The target is a carrier domain-containing protein from Gammaproteobacteria, and the sequence shown may be just one domain of it.

Target: MHIDEITFAVTETLASLLEVDSGSLDVERSFHEMGVDSVLIVGMSAEFEDRFGISLDPELAYQHDTVRKVSQHLYGVINQGALQALAEVSHG

Starting design, a helical minibinder of 71 residues: SQAEQMQLLARFLQMAIDYMLTKLGYKEVSPELLFRIYKQAKRLLKSAERVKEVLKDPKKFEKVFEKIMNQ

The predicted pose of the binder on its target:
């Protein structure tokens, strides 16, 4: 899955929660500056688990505090998850 | 809508934090516990309308919360 697709998904999810246009969000702006609290971050992480079929640590959103950072982290997890899923099928 | 459901589930989490800290004697609530509560509430309640009903009725909230925590 490409980083641009992930960035768009993160941006759209955040825009919906903040009730703003997704085009107005700066991928470099911190979640703190946007008014995103820790509860909303947990909710976003849960929604990304459902959307991408991956496992996420809810605390990772504290360390990845912009759309760009979260998207880059998700890119690594999603592609690592795809490799793990393929290995699990092969394992049996 | 999914956005409305997510906002209401976030409010459910805030109510759950308050309940655990003030009524159940928790000192803190871990992100891992909140993560599980969010997912279970989403599965049990299924719709934004149901979450809204639970948020408005303290008895319904407590029943749902107890069901989540006793799984």
């Amino acid at each position: 899955m490409h980083i641009d697709e992930i960035t768009f998904a993160v941006t759209e999810t955040l825009a919906s929660l903040l009730e703003v246009d997704s085009g107005s969000l700066d991928v470099e702006r911190s979640f703190h500056e946007m008014g995103v609290d820790s509860v909303l971050i947990v909710g976003m992480s849960a929604e990304f688990e459902d959307r991408f079929g991956i496992s996420l640590d809810p605390e990772l959103a504290y360390q990845h505090d912009t759309v760009r950072k979260v998207s880059q982290h998700l890119y690594g997890v999603i592609n690592q998850g795809a490799l793990q899923a393929l290995a699990e099928v092969s394992h049996g | 809508s999914q956005a409305e459901q997510m906002q209401l589930l976030a409010r459910f989490l805030q109510m759950a934090i308050d309940y655990m800290l003030t009524k159940l004697g928790y000192k803190e609530v871990s992100p891992e516990l909140l993560f599980r509560i969010y997912k279970q509430a989403k599965r049990l309640l299924k719709s934004a309308e149901r979450v809204k009903e639970v948020l408005k009725d303290p008895k319904k909230f407590e029943k749902v919360f107890e069901k989540i925590m006793n799984q």

The target's site was mostly helical, combining nonpolar residues (L17, V39, V42, A46, P58) with acidic ones (E19, E47, E49, D50, E59). The binder faced it with its first two helices. All structures and binding outcomes here were predicted, not measured. Each mutant carried one or two swaps in the binder and was compared with the parent, the best design up to that point.

## Mutant 1: position 13

The swap was L to F at position 13, in helix 1, where leucine packed on the target's V39 and V42. The mutant was predicted to bind more weakly than the parent and was dropped. It had no reliable pose, so any explanation is tentative, but the ring may have been too bulky beside the valines.

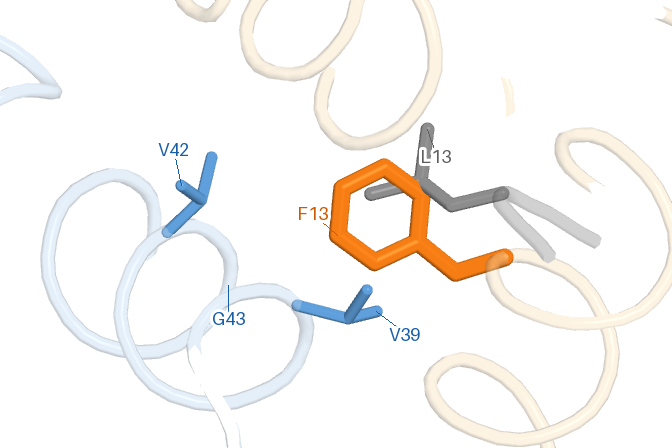
L to F at position 13 beside target V39, V42 and G43, with the old side chain gray, the new one orange and target residues blue. The close-ups each come from a single predicted structure, whose polar contacts are dashed; the text goes by what most predictions agree on, which may be fewer bonds.

## Mutant 2: positions 6 and 35

This mutant combined M to L at position 6 with F to L at position 35. M6, in helix 1, touched target T13, L17 and E47, while F35, in helix 2, lay across V42, S45, A46, E49 and P58. The modelled complex was about as tight as before, and the parent stayed. The leucines kept most of this packing, losing T13 and E49 respectively, which suggests those contacts were dispensable.

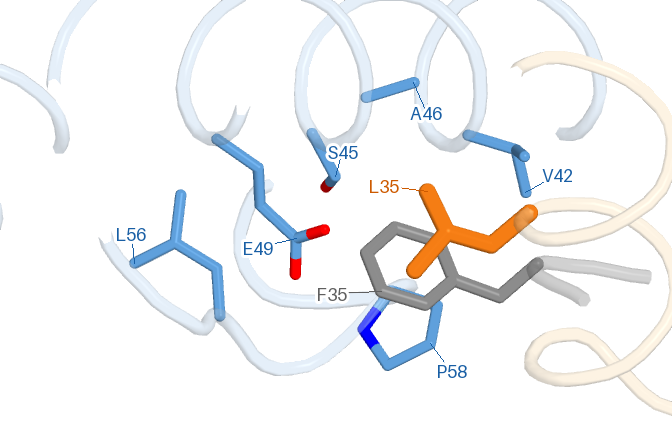
F to L at position 35, with target V42, S45, A46, E49, L56 and P58.

## Mutant 3: positions 31 and 35

Helix 2 received P to F at position 31 and F to K at position 35. P31 rested on target P58 and E59, and F35 covered the patch from V42 to E49 along with P58. In predicted binding the advantage went to the mutant, which became the parent.

F31 packed on target V42, S45 and P58. K35 formed a salt bridge with E49 and a hydrogen bond to the backbone of L56, and the binder's K39 gained a bridge to D50. Positive charge plausibly suited this acidic edge, though the two swaps could not be credited separately.

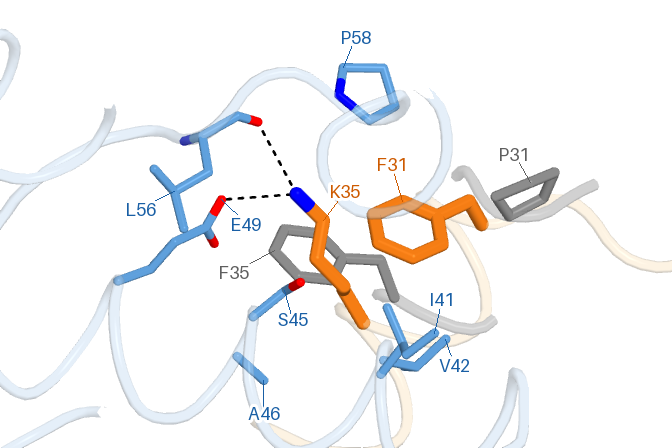
F to K at position 35 and P to F at position 31, with target residues including V42, E49, L56 and P58.

## Mutant 4: position 42

The swap was K to Y at position 42, in helix 2, where lysine formed a salt bridge with target E47. Predicted affinity fell sharply, and the swap was rejected. No dependable pose emerged. Tyrosine is bulky and uncharged, so it probably could not replace lysine against an acidic surface.

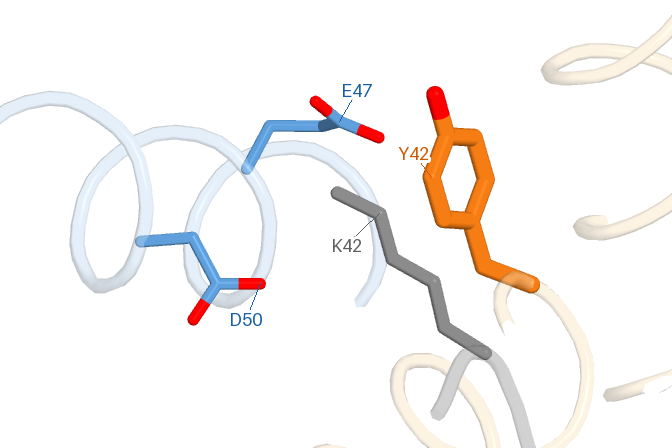
K to Y at position 42, with target E47 and D50.

## Mutant 5: position 67

Next came K to E at position 67, in helix 4, where lysine had no lasting contact with the target. Predicted binding improved, and the swap was carried forward. E67 made no steady contact either, and the binder's F31 lost its packing on target S45. The contacts did not explain the gain.

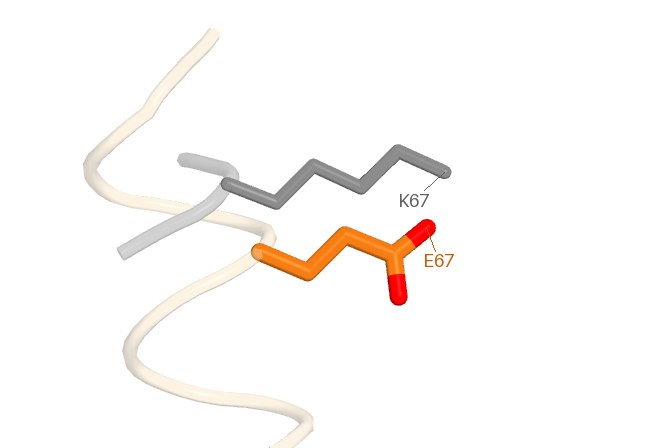
K to E at position 67, with no target residue near enough to draw.

## Mutant 6: positions 3 and 7

Helix 1 received A to M at position 3 and Q to L at position 7. A3 grazed target S16, while Q7 hydrogen-bonded to the S16 backbone and packed on E19. The mutant was predicted to be a far weaker binder and was discarded.

M3 packed on S16 and L7 still touched E19, but leucine's side chain cannot hydrogen-bond. The binder's K42 also lost a bridge to target D50. These polar losses may have mattered, although neither swap was tested alone.

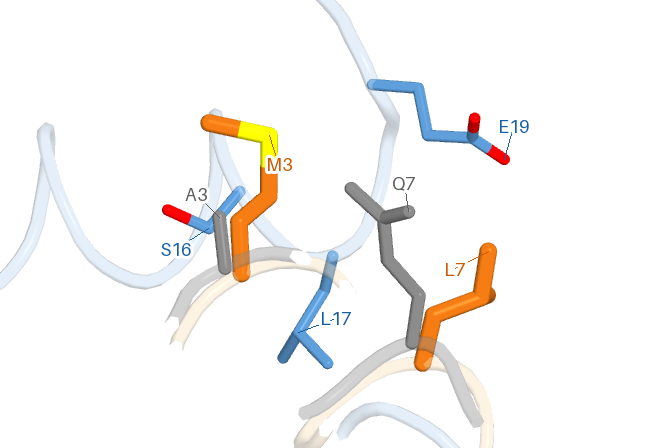
Q to L at position 7 and A to M at position 3, with target S16, L17 and E19.

## Mutant 7: position 17

The swap was I to K at position 17, in helix 1, where isoleucine only brushed target V39. The complex was predicted to be about as tight as the parent's, so the parent remained. K17 hydrogen-bonded to target S38, but such a bond at an interface's edge may gain little over one with water.

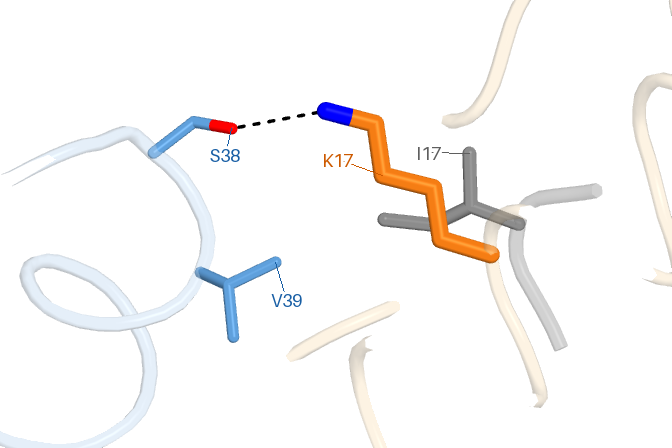
I to K at position 17, with target S38 and V39.

## Mutant 8: position 31

Here the swap was F to N at position 31, whose ring packed on target S38, V42, P58 and Y62. The predicted comparison favored the mutant, which became the parent. N31 kept V42 and P58, gave up S38 and Y62, and reached E59. A small polar residue may have fitted better beside that glutamate than a large ring.

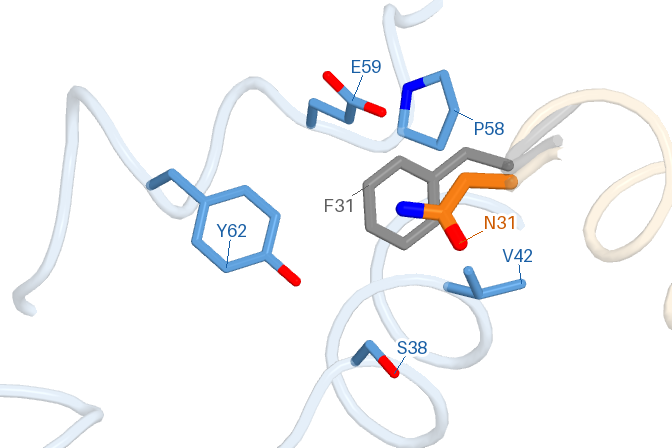
F to N at position 31, with target S38, V42, P58, E59 and Y62.

## Mutant 9: position 15

The swap was M to Q at position 15, a helix 1 residue with no persistent target contact. Predicted affinity stayed about level, and the swap was not kept. Q15 also stayed clear of the target, consistent with the lack of effect.

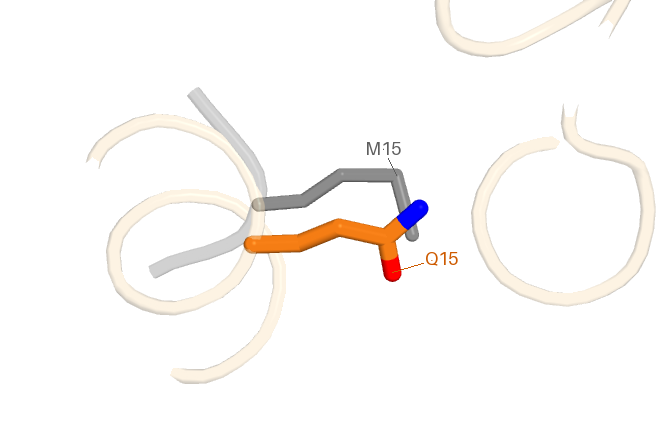
M to Q at position 15, with no target residue close enough to show.

## Mutant 10: positions 31 and 50

This mutant paired N to F at position 31 with R to E at position 50. N31 touched target V42, P58 and E59, while R50, in helix 3, had no steady contact. Predicted binding was impaired, and the parent was retained.

F31 packed on target I41, V42, S45 and P58 but lost E59, and E50 remained off the interface. The result agreed with the earlier preference for asparagine, though the charge reversal may have contributed.

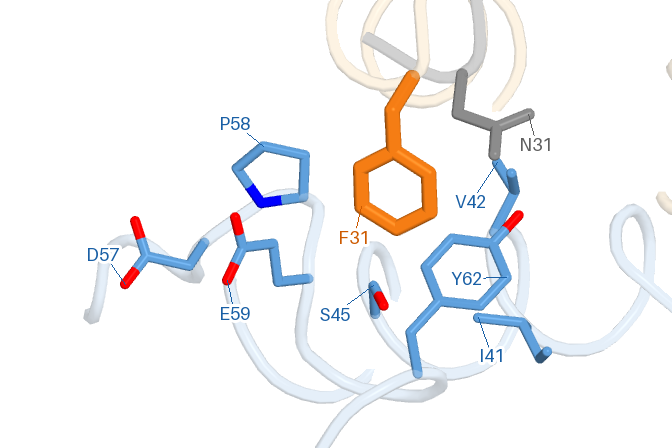
N to F at position 31, with target residues including I41, V42, S45, P58 and E59.

## Mutant 11: positions 3 and 13

The swaps were A to T at position 3 and L to I at position 13. A3 lay just within reach of target S16, and L13 packed on V39 and V42. The mutant was predicted to bind more strongly and became the parent.

T3 packed on S16 and hydrogen-bonded to it, I13 kept only V39, and the binder's K35 gained packing on target S45. The new hydrogen bond is a plausible contributor, but its effect was not isolated.

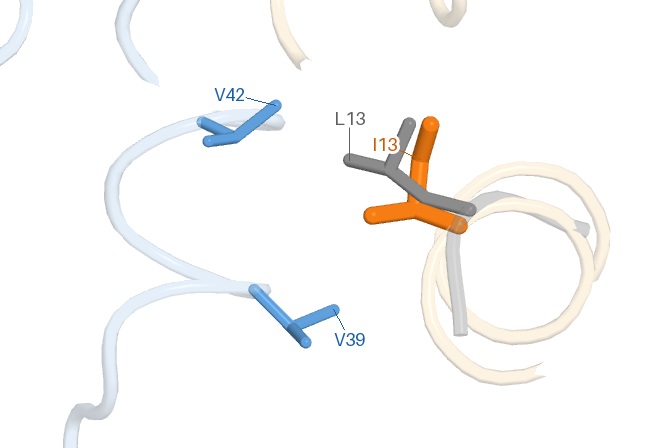
L to I at position 13, with target V39 and V42.

## Mutant 12: positions 11 and 38

This mutant combined R to M at position 11 with Y to F at position 38. R11, in helix 1, formed a salt bridge with target E19. Y38, in helix 2, packed on G43, A46 and E47 and hydrogen-bonded to E47. The modelled complex was far looser, and both swaps were dropped.

M11 lost steady contact, and F38, lacking the hydroxyl, kept only G43 and A46. The binder's K42 also lost its bridge to D50. Leaving these target acids without their partners probably cost more than the remaining packing could offset.

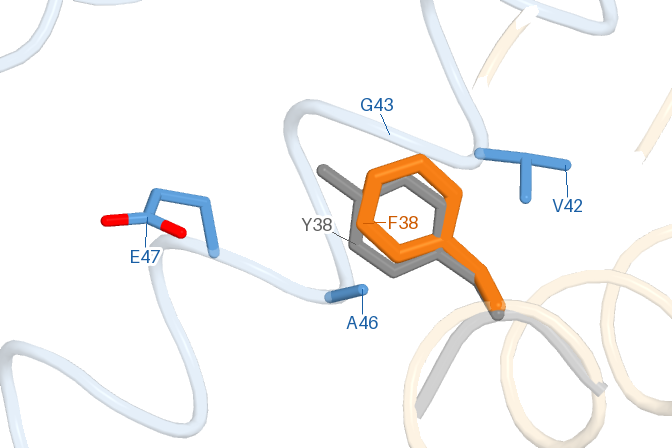
Y to F at position 38, with target V42, G43, A46 and E47.

## Mutant 13: positions 6 and 39

The swaps were M to D at position 6 and K to G at position 39. M6 packed on target E47, while K39, in helix 2, touched A46 and bridged to E49 and D50. The parent held a large predicted advantage and stayed.

The mutant had no trustworthy pose. Aspartate would put negative charge near E47, and glycine would remove a side chain and could loosen the helix. Either might have been responsible.

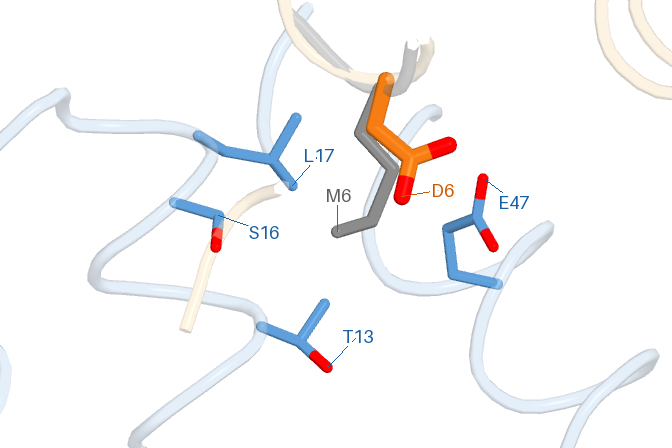
M to D at position 6, laid onto the parent's pose, with target T13, S16, L17 and E47.

## Mutant 14: positions 7 and 42

This mutant carried Q to M at position 7 and K to M at position 42. Q7 bonded to the target's S16 backbone and touched E19, while K42 bridged to E47 and D50. Predicted affinity dropped steeply, and the mutant was set aside.

M7 merely packed on E19 and M42 on D50, and the binder's K39 lost its own bridge to D50. As in mutants 4 and 6, the outcome suggested that packing was a poor substitute for polar bonds here.

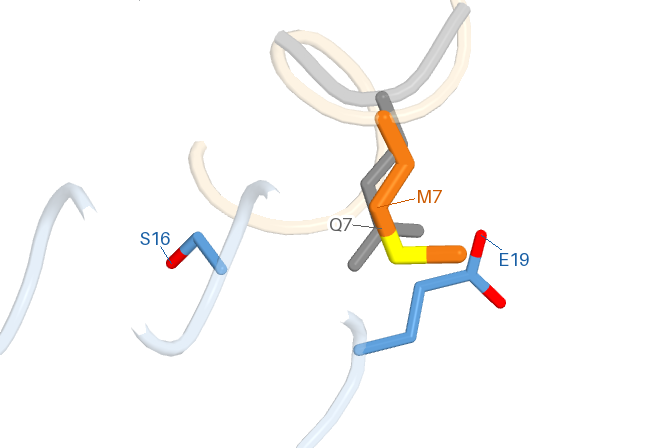
Q to M at position 7, with target S16 and E19.

## Mutant 15: position 39

The swap was K to L at position 39, where lysine packed on target A46 and bridged to E49 and D50. Predicted binding was essentially unchanged, so the parent stood. L39 packed on the same residues. The charge was apparently dispensable, perhaps because the binder's K35 and K42 could still serve those acids.

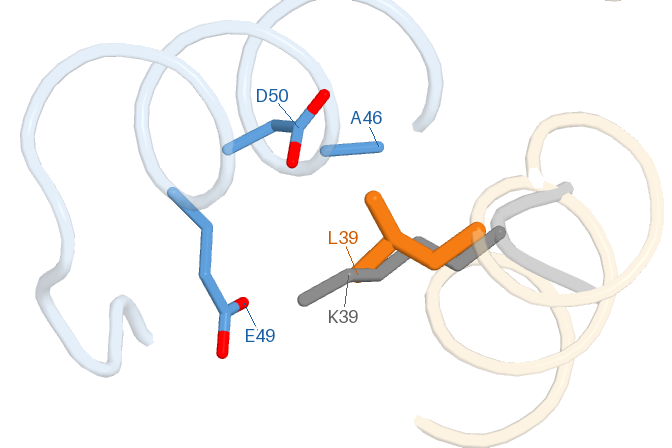
K to L at position 39, with target A46, E49 and D50.

## Mutant 16: positions 31 and 38

The swaps were N to Y at position 31 and Y to P at position 38. N31 packed on target V42 and P58 and hydrogen-bonded to E59, while Y38 lay on G43 and A46 and bonded to E47. The mutant was predicted to bind far more weakly and was rejected.

No convincing pose was found. Proline would remove the ring and hydroxyl and could disrupt helix 2, while tyrosine returned bulk to position 31. Their shares of the loss were unknown.

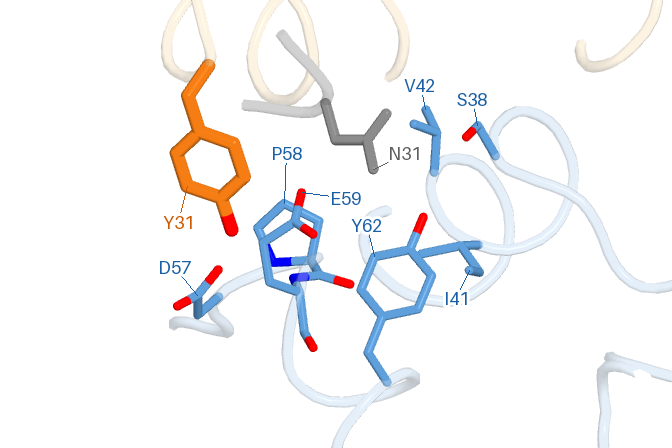
N to Y at position 31, laid onto the parent's pose, with target residues including V42, P58, E59 and Y62.

## What the target wants

Mutant 11 was the best design overall, with a confidently modelled interface and predicted binding far better than the start's. It carried T3, I13, N31, K35 and E67.

Final design: SQTEQMQLLARFIQMAIDYMLTKLGYKEVSNELLKRIYKQAKRLLKSAERVKEVLKDPKKFEKVFEEIMNQ

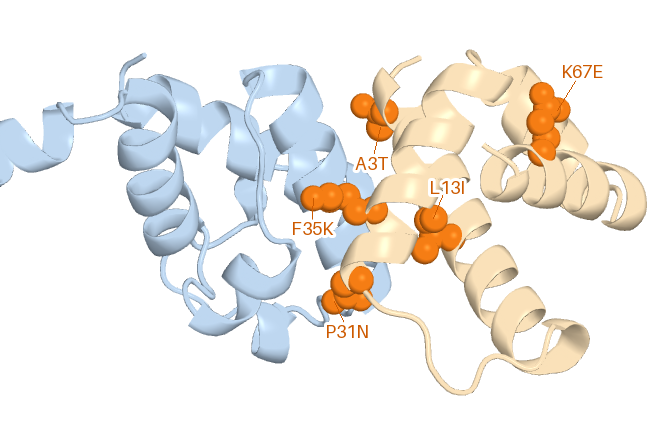
The final complex, with the target pale blue, the binder pale orange and side chains that differ from the start as orange spheres.

The predictions favored modest packing on the target's valines, flanked by polar partners for its acids and backbone. On binder helix 1, that meant hydrogen bonders at positions 3 and 7 for target S16, arginine at 11 for E19, methionine or leucine at 6, and leucine or isoleucine at 13, beside Q14, for V39. On helix 2, it meant asparagine at 31 for P58 and E59, leucine at 34 for V42, lysine at 35 for E49, tyrosine at 38 for G43, A46 and E47, and lysine at 42 for E47 and D50. Position 39 accepted lysine or leucine, and the gain from E67 remained unexplained.

The predictions disfavored phenylalanine at 13, phenylalanine in place of asparagine at 31, and tyrosine at 42. On evidence from paired swaps only, they also argued against an acid at 6, glycine or proline within the contact face of helix 2, and nonpolar replacements at 7, 11, 38 and 42.